# Fitting an antibody to a DUF177 domain-containing protein

A loop arginine, long and positively charged, stands out at this site on a DUF177 domain-containing protein from Chromatiales. The site also includes strands bearing hydrophobic side chains and a helical stretch bearing charged ones.

Target: MLTFPRTAQADPAEIESVFKEELAAMAPDELPLQRGMAHGSVADGERLSAMVIRADIDADHVRIRAGLFFSSVVAGCACHNDPTPMAEEAEYCEASFEIERPGGSTVVRLLD

Starting antibody Fv: VH: QVQLQQSGTELKKPGASVKISCKATGYTYTGVLNEWIKQRPGHGLEWIGEILLVAGVANYNENFKGKATFTANTSSNTVYMQLSSLTSEDSAVYYCARRDFGGRDLYWGQGTLVTVSA VL: DIVMTQSQKFMSTSVGDRVSVTCKASQNVYSDLAWYQEKPGQSPKTLIYSATKLKSGVPDRFTGSASGTDFTLTITNVQSEDLAEYFCQQFFLDPLTFGGGTKLEIK

Here is the predicted structure of the unmutated complex.
Amino acid sequence: MLTFPRTAQADPAEIESVFKEELAAMAPDELPLQRGMAHGSVADGERLSAMVIRADIDADHVRIRAGLFFSSVVAGCACHNDPTPMAEEAEYCEASFEIERPGGSTVVRLLD
Amino acid sequence: QVQLQQSGTELKKPGASVKISCKATGYTYTGVLNEWIKQRPGHGLEWIGEILLVAGVANYNENFKGKATFTANTSSNTVYMQLSSLTSEDSAVYYCARRDFGGRDLYWGQGTLVTVSA
Amino acid sequence: DIVMTQSQKFMSTSVGDRVSVTCKASQNVYSDLAWYQEKPGQSPKTLIYSATKLKSGVPDRFTGSASGTDFTLTITNVQSEDLAEYFCQQFFLDPLTFGGGTKLEIK
Repeated sequence: MLTFPRTAQADPAEIESVFKEELAAMAPDELPLQRGMAHGSVADGERLSAMVIRADIDADHVRIRAGLFFSSVVAGCACHNDPTPMAEEAEYCEASFEIERPGGSTVVRLLD
Repeated sequence: QVQLQQSGTELKKPGASVKISCKATGYTYTGVLNEWIKQRPGHGLEWIGEILLVAGVANYNENFKGKATFTANTSSNTVYMQLSSLTSEDSAVYYCARRDFGGRDLYWGQGTLVTVSA
Repeated sequence: DIVMTQSQKFMSTSVGDRVSVTCKASQNVYSDLAWYQEKPGQSPKTLIYSATKLKSGVPDRFTGSASGTDFTLTITNVQSEDLAEYFCQQFFLDPLTFGGGTKLEIK
């Protein structure tokens, strides 16, 4: 269950920083990063970053459009004793976070 | 390898404006942030802000709001920074940089010297 | 703003030595920290990203470590080409901020 309880209750001036802090503390596999990949084959969600593109706040919701920056690896065959390390690829996707107030229940949807 | 090529040295008078370009060449990928950094002797490095090229969204350091403006030409993989109302405080080397992995890996341009003098 | 403090402004060492450059964040930045090297006459380049990860092409005598808000760049077997200024930077929250730099001199 994806929740952003601190973001749901944050003052408008602090929404972006509180959202980034809550996201940073979140378990990495709660986000649909695999669907957002353009380059690698396996998402590495252990450490992601976000840029808040837009935040809209009303009485019932905090709606955040964010750019999500993460890495992926190209899953390769280690055949024939090739010592080449798996390459990290930079990944970017945009997502909307619809966060219910005040409890923080959240629906995440990937944007195009 | 990605390379960032900045426009050349600028000599300006107080009150003028300047536009610095930063062109990326080599392998490129989507979702990168283009950063701008100011370096004055004795003042270290100061982040001016960033532009997310794919979304056209810029974030500015509060100290540079009204001073710096970022634009981009995605077809030429080029970003621009315009500095307005130049004063001697704007004399510096300006770096563009490309950050990926959420800013984890930063590639730097060669720098552009801007000198503002009467 | 998150303040990044490099308390050692100058360090002097000899080839073959081990040195550590320190950087302290004023609040938690998680692993959103990088180390940069600026050699005389050159633009900065990345040595370490994500606090501890070595950038491809950087010698493995450079290592990054973290303990809470304390970050360390360690250079083992220092070489003459390591003459440079070293900066940390956090990229967790805007505005992104740099440490003041540590100039390393090689005897």

Numbering runs sequentially along each chain. All structures and outcomes here are computed predictions, and none is a measurement. Each variant is made from the best design so far, called the reference.

## Variant 1

Does light-chain F92→Y strengthen binding? No, predicted binding gets weaker. In CDR-L3, phenylalanine rests against target E21 and A24, whereas tyrosine keeps only A24. Light-chain Y30 and L93 also lose helix contacts, suggesting that the added hydroxyl unsettles the local fit. The starting design remains the reference.

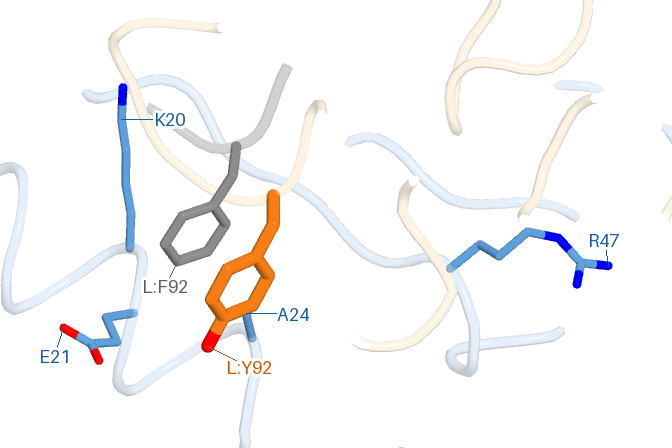
Light-chain F92→Y is shown with the old side chain gray, the new one orange, and target K20, E21, A24 and R47 blue. Throughout, dashed lines are the polar contacts of just the one model drawn; the description keeps to bonds found in a majority of the models.

## Variant 2

Does heavy-chain A55→R + V57→I + light-chain Y30→L bind more tightly than the reference? Yes, it is predicted to. In CDR-H2, arginine forms a salt bridge to target E94, which alanine only grazed, despite the like charge of target R65 nearby. Isoleucine merely brushes target M51 and I53, where valine packed, and the CDR-L1 position trades target A24 for E21.

The salt bridge plausibly helps, but the pose shifts and no edit is tested alone. All three carry forward.

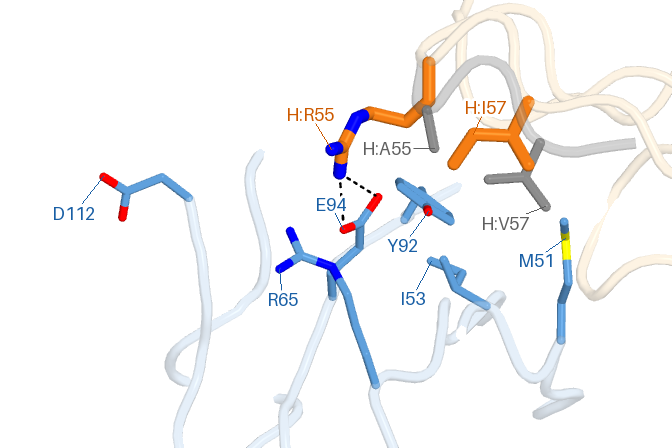
Heavy-chain A55→R + V57→I appear with target M51, I53, R65, Y92 and E94.

## Variant 3

Does heavy-chain G31→Y + L52→V + F101→N hurt binding? Yes, it hurts predicted binding. In CDR-H3, asparagine still hydrogen-bonds to target R47 but gives up phenylalanine's packing on E88 and A90. Valine in CDR-H2 exchanges target F69 for M51, and the CDR-H1 tyrosine finds no lasting partner. Reduced hydrophobic coverage may be the cost, and the reference stays.

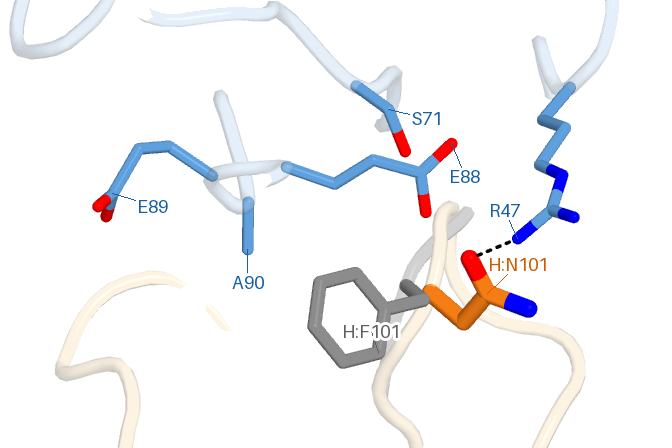
Heavy-chain F101→N appears with target R47, S71, E88, E89 and A90.

## Variant 4

Should heavy-chain F101→L + G102→A + light-chain L30→S be avoided? Yes, predicted binding drops sharply. Leucine touches target R47 but lacks phenylalanine's backbone bond there and its reach to E88 and A90. Alanine keeps glycine's bond to target S49 and adds R47 and F70, while serine lets go of target E21. The losses apparently outweigh the additions, and none of the edits is kept.

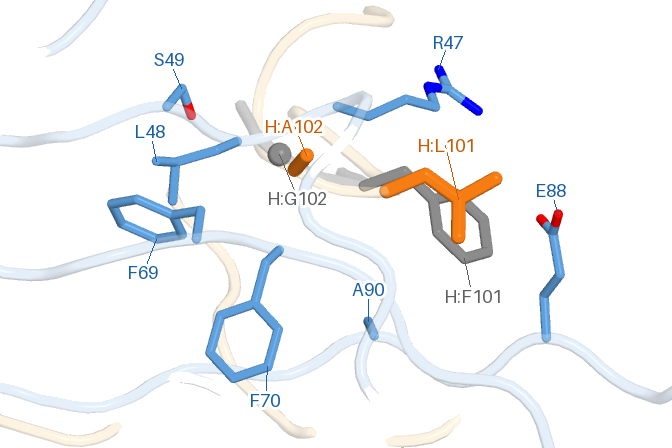
Heavy-chain F101→L + G102→A appear with target R47, S49, F70, E88 and A90.

## Variant 5

Does light-chain L30→F + F92→Y + L93→Y strengthen binding? No, it is predicted to be far weaker. The old residues cover target E16, S17, K20 and E21, but the variant cannot be placed reliably, so its contacts are unknown. Three enlarged side chains might crowd the helix. The reference is unchanged.

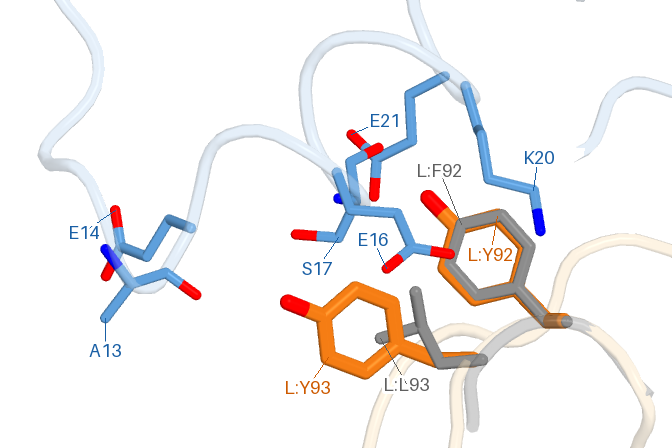
Light-chain F92→Y + L93→Y are laid onto the earlier design's pose beside target E16, S17, K20 and E21.

## Variant 6

Does heavy-chain F101→P + G102→L + light-chain D94→T hold the target more tightly than the reference? Yes, modelled binding is tighter. Leucine takes over phenylalanine's job from one position along, making the backbone bond to target R47 and packing on E88 and A90, plus S71. Glycine's bond to target S49 goes. Proline touches target A90 and may stiffen CDR-H3.

Light-chain position 94 has no stable contact before or after. The three edits share the credit and enter the reference.

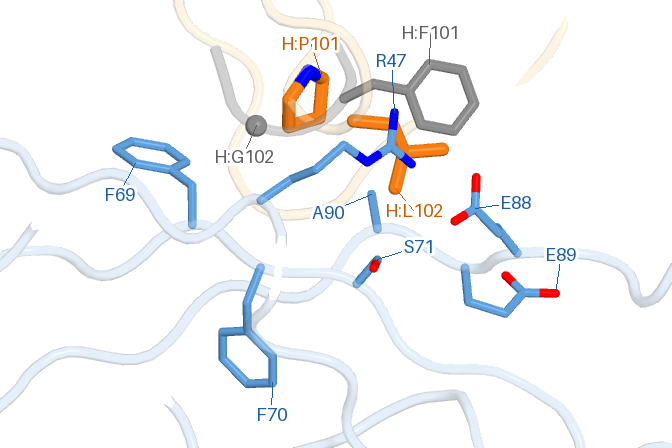
Heavy-chain F101→P + G102→L appear with target R47, S71, E88 and A90, the old binder laid onto the new pose.

## Variant 7

Does heavy-chain L52→F + light-chain F92→N + L93→Y hurt binding? Yes, predicted binding suffers greatly. The new phenylalanine keeps target Y92 but loses F69. Both CDR-L3 residues leave target S17 and meet V52, and in the shifted pose heavy-chain L102 loses target S71, E88 and A90. The new contacts seem a poor exchange, and the edits are dropped.

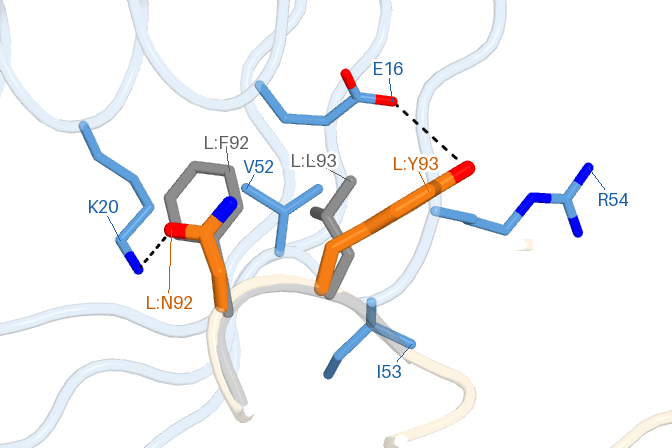
Light-chain F92→N + L93→Y appear with target E16, K20 and V52, the old binder laid onto the new pose.

## Variant 8

Should heavy-chain L33→Y be avoided? Yes, computed binding falls steeply. Both side chains in CDR-H1 lie against target M51 and F69, and heavy-chain L102 losing target E88 hardly explains so large a fall. This hydrophobic patch may accommodate leucine better than a bulky ring with a polar tip. Leucine stays.

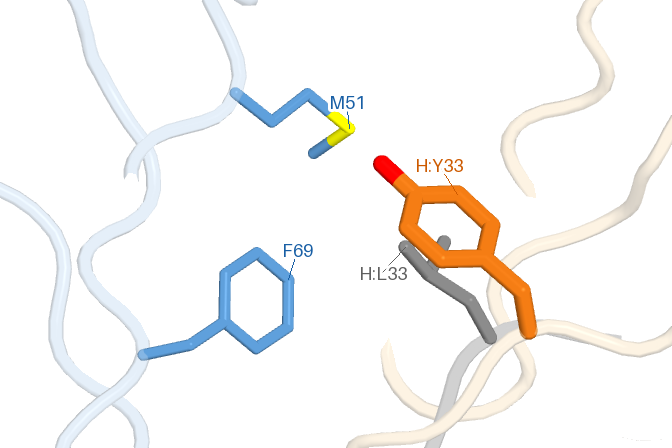
Heavy-chain L33→Y appears with target M51 and F69.

## Variant 9

Does heavy-chain G103→W strengthen binding? No, predicted binding stays about the same. Tryptophan in CDR-H3 leans on target R47, which glycine only skimmed, but heavy-chain L102 loses its bond to that arginine and its contact with target E88. Gains and losses appear to cancel, so the reference keeps glycine.

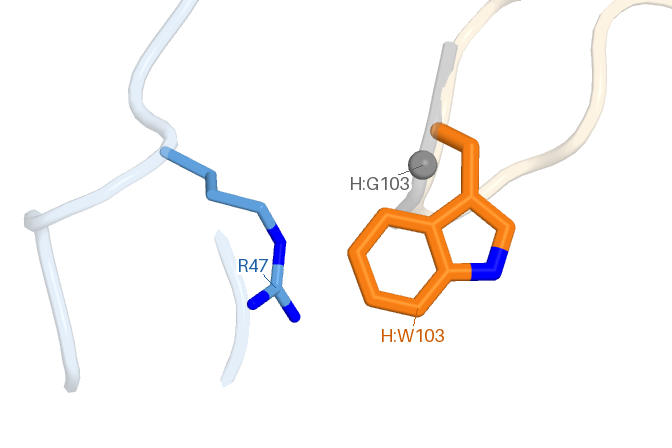
Heavy-chain G103→W appears with target R47.

## Variant 10

Does heavy-chain E50→L + G103→S + light-chain L93→N bind more tightly than the reference? No, modelled binding is much weaker. Neither heavy-chain position makes much contact before or after. Asparagine replaces leucine's packing on target E16 and S17 with a hydrogen bond to E16 and contact with V52.

The pose moves, breaking the salt bridge to target E94 and the backbone bond to target R47, which may explain the decline. The reference stands.

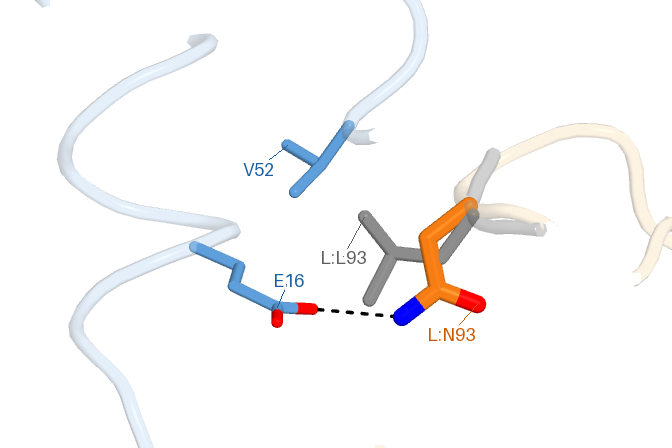
Light-chain L93→N appears with target E16 and V52, the old binder laid onto the new pose.

## Variant 11

Does heavy-chain I57→K hurt binding? Yes, it is predicted to. Lysine packs against target I53, which isoleucine touched lightly, but forms no salt bridge with E94. Heavy-chain L33 loses target F69, and heavy-chain L102 loses its hold on target R47 and E88. A charge may be unwelcome beside these hydrophobic strand residues, and isoleucine is retained.

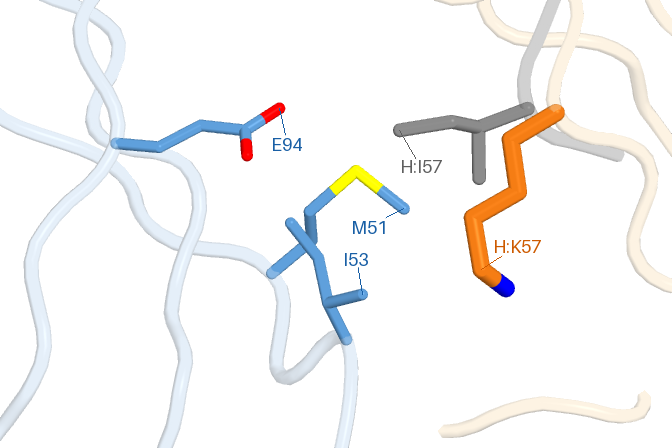
Heavy-chain I57→K appears with target M51, I53 and E94.

## Variant 12

Should heavy-chain L33→E + R55→N + light-chain F92→Y be avoided? Yes, expected binding drops a long way. Glutamate loses target M51 and sets a charge against F69. Asparagine offers hydrogen bonds to target Y92 and E94 in place of the salt bridge, and tyrosine leaves target S17 and K20 for A24. Any of these could contribute, and all are discarded.

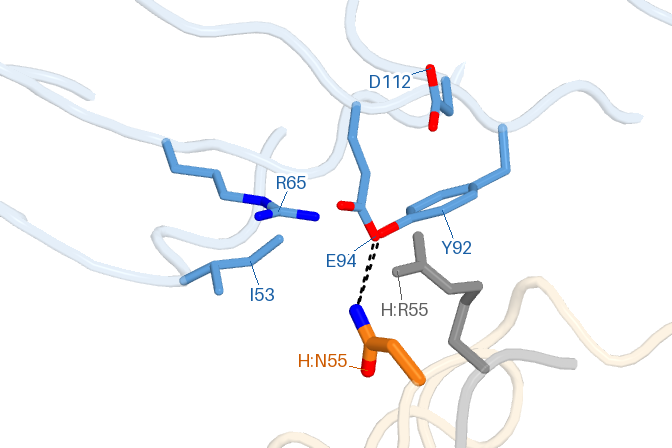
Heavy-chain R55→N appears with target R65, Y92 and E94.

## Variant 13

Does heavy-chain T30→V + E50→D + L102→F strengthen binding? No, predicted binding gets far weaker. Valine in CDR-H1 lacks threonine's hydroxyl and loses both the hydrogen bond to target H39 and contact with Y92. Position 50 still has no steady partner. Phenylalanine spreads onto target R47 and E89 but loses the backbone bond to R47. Broader packing apparently cannot make up the losses, and the reference holds.

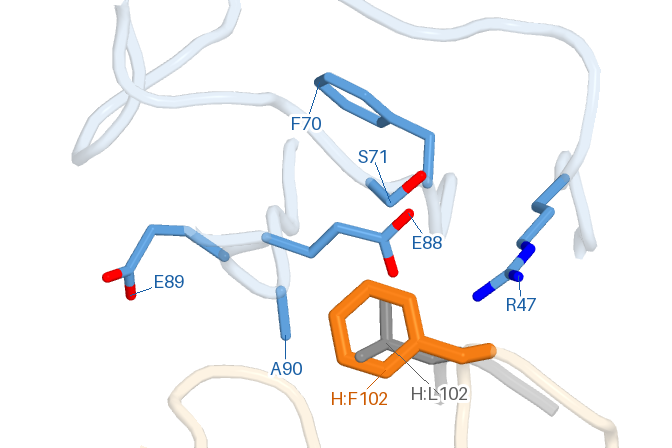
Heavy-chain L102→F appears with target R47, S71, E88, E89 and A90.

## Variant 14

Does heavy-chain T30→N + L102→K + light-chain L93→N bind more tightly than the reference? No, computed binding is far weaker. Position 30 again loses target H39 and Y92. Lysine keeps the bond to target R47 but leaves S71, lying against E88 and E89 without a salt bridge. The light-chain asparagine adds a hydrogen bond to target K20. Burying polar groups where leucines sat may be costly, and nothing carries forward.

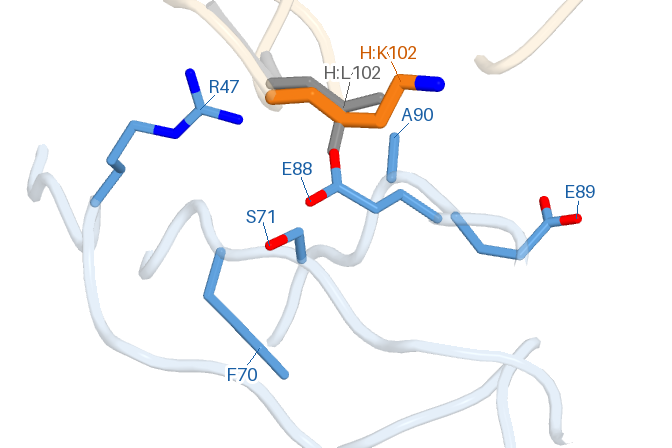
Heavy-chain L102→K appears with target R47, S71, E88, E89 and A90.

## Variant 15

Does light-chain L93→V hurt binding? No, it helps predicted binding. Valine keeps leucine's contacts with target E16 and S17. Beside it, light-chain T94 now hydrogen-bonds to target E16 through backbone and side chain, and light-chain F92 gains target E21. The shorter, still nonpolar side chain probably lets CDR-L3 settle against the helix. The edit is kept.

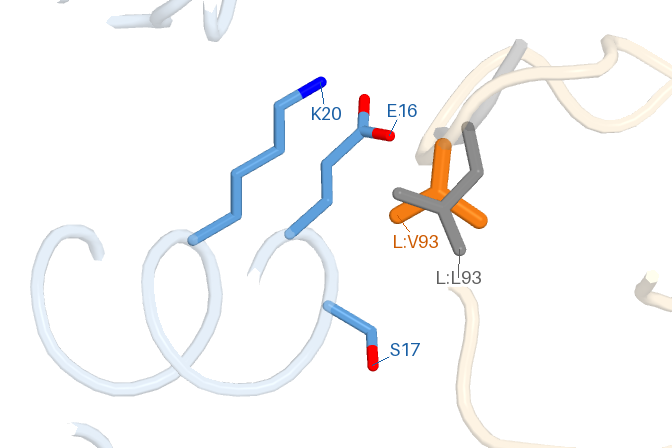
Light-chain L93→V appears with target E16, S17 and K20.

## What does this target want from a binder?

Variant 15 is the best design overall, predicted to bind far better than the start. It carries heavy-chain A55→R + V57→I + F101→P + G102→L and light-chain Y30→L + L93→V + D94→T.

Final design: VH: QVQLQQSGTELKKPGASVKISCKATGYTYTGVLNEWIKQRPGHGLEWIGEILLVRGIANYNENFKGKATFTANTSSNTVYMQLSSLTSEDSAVYYCARRDPLGRDLYWGQGTLVTVSA VL: DIVMTQSQKFMSTSVGDRVSVTCKASQNVLSDLAWYQEKPGQSPKTLIYSATKLKSGVPDRFTGSASGTDFTLTITNVQSEDLAEYFCQQFFVTPLTFGGGTKLEIK

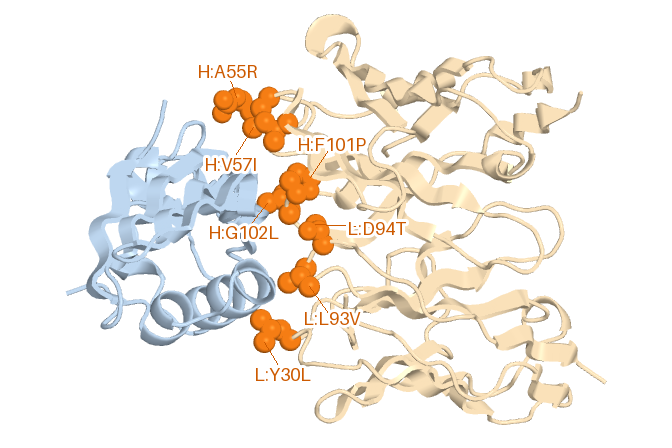
The final complex shows the target pale blue and the binder pale orange, with side chains that differ from the start as orange spheres.

On the strands, the predictions favor aliphatic side chains, with heavy-chain L33, L52 and I57 covering target M51, I53, F69 and Y92. Polar links accompany them, from heavy-chain R55 to target E94 and from heavy-chain T30 to target H39. In CDR-H3, they favor heavy-chain P101 and L102 over target E88 and A90, with a backbone bond to the loop arginine, R47. Of these heavy-chain positions, only 33 and 57 are tested alone.

At the helix, they favor light-chain phenylalanine at 92, compact valine at 93 and a hydrogen-bonding threonine at 94.

They argue against tyrosine at heavy-chain 33 or light-chain 92, lysine at heavy-chain 57, and combinations that enlarge several helix-facing residues or replace interface leucines with polar ones.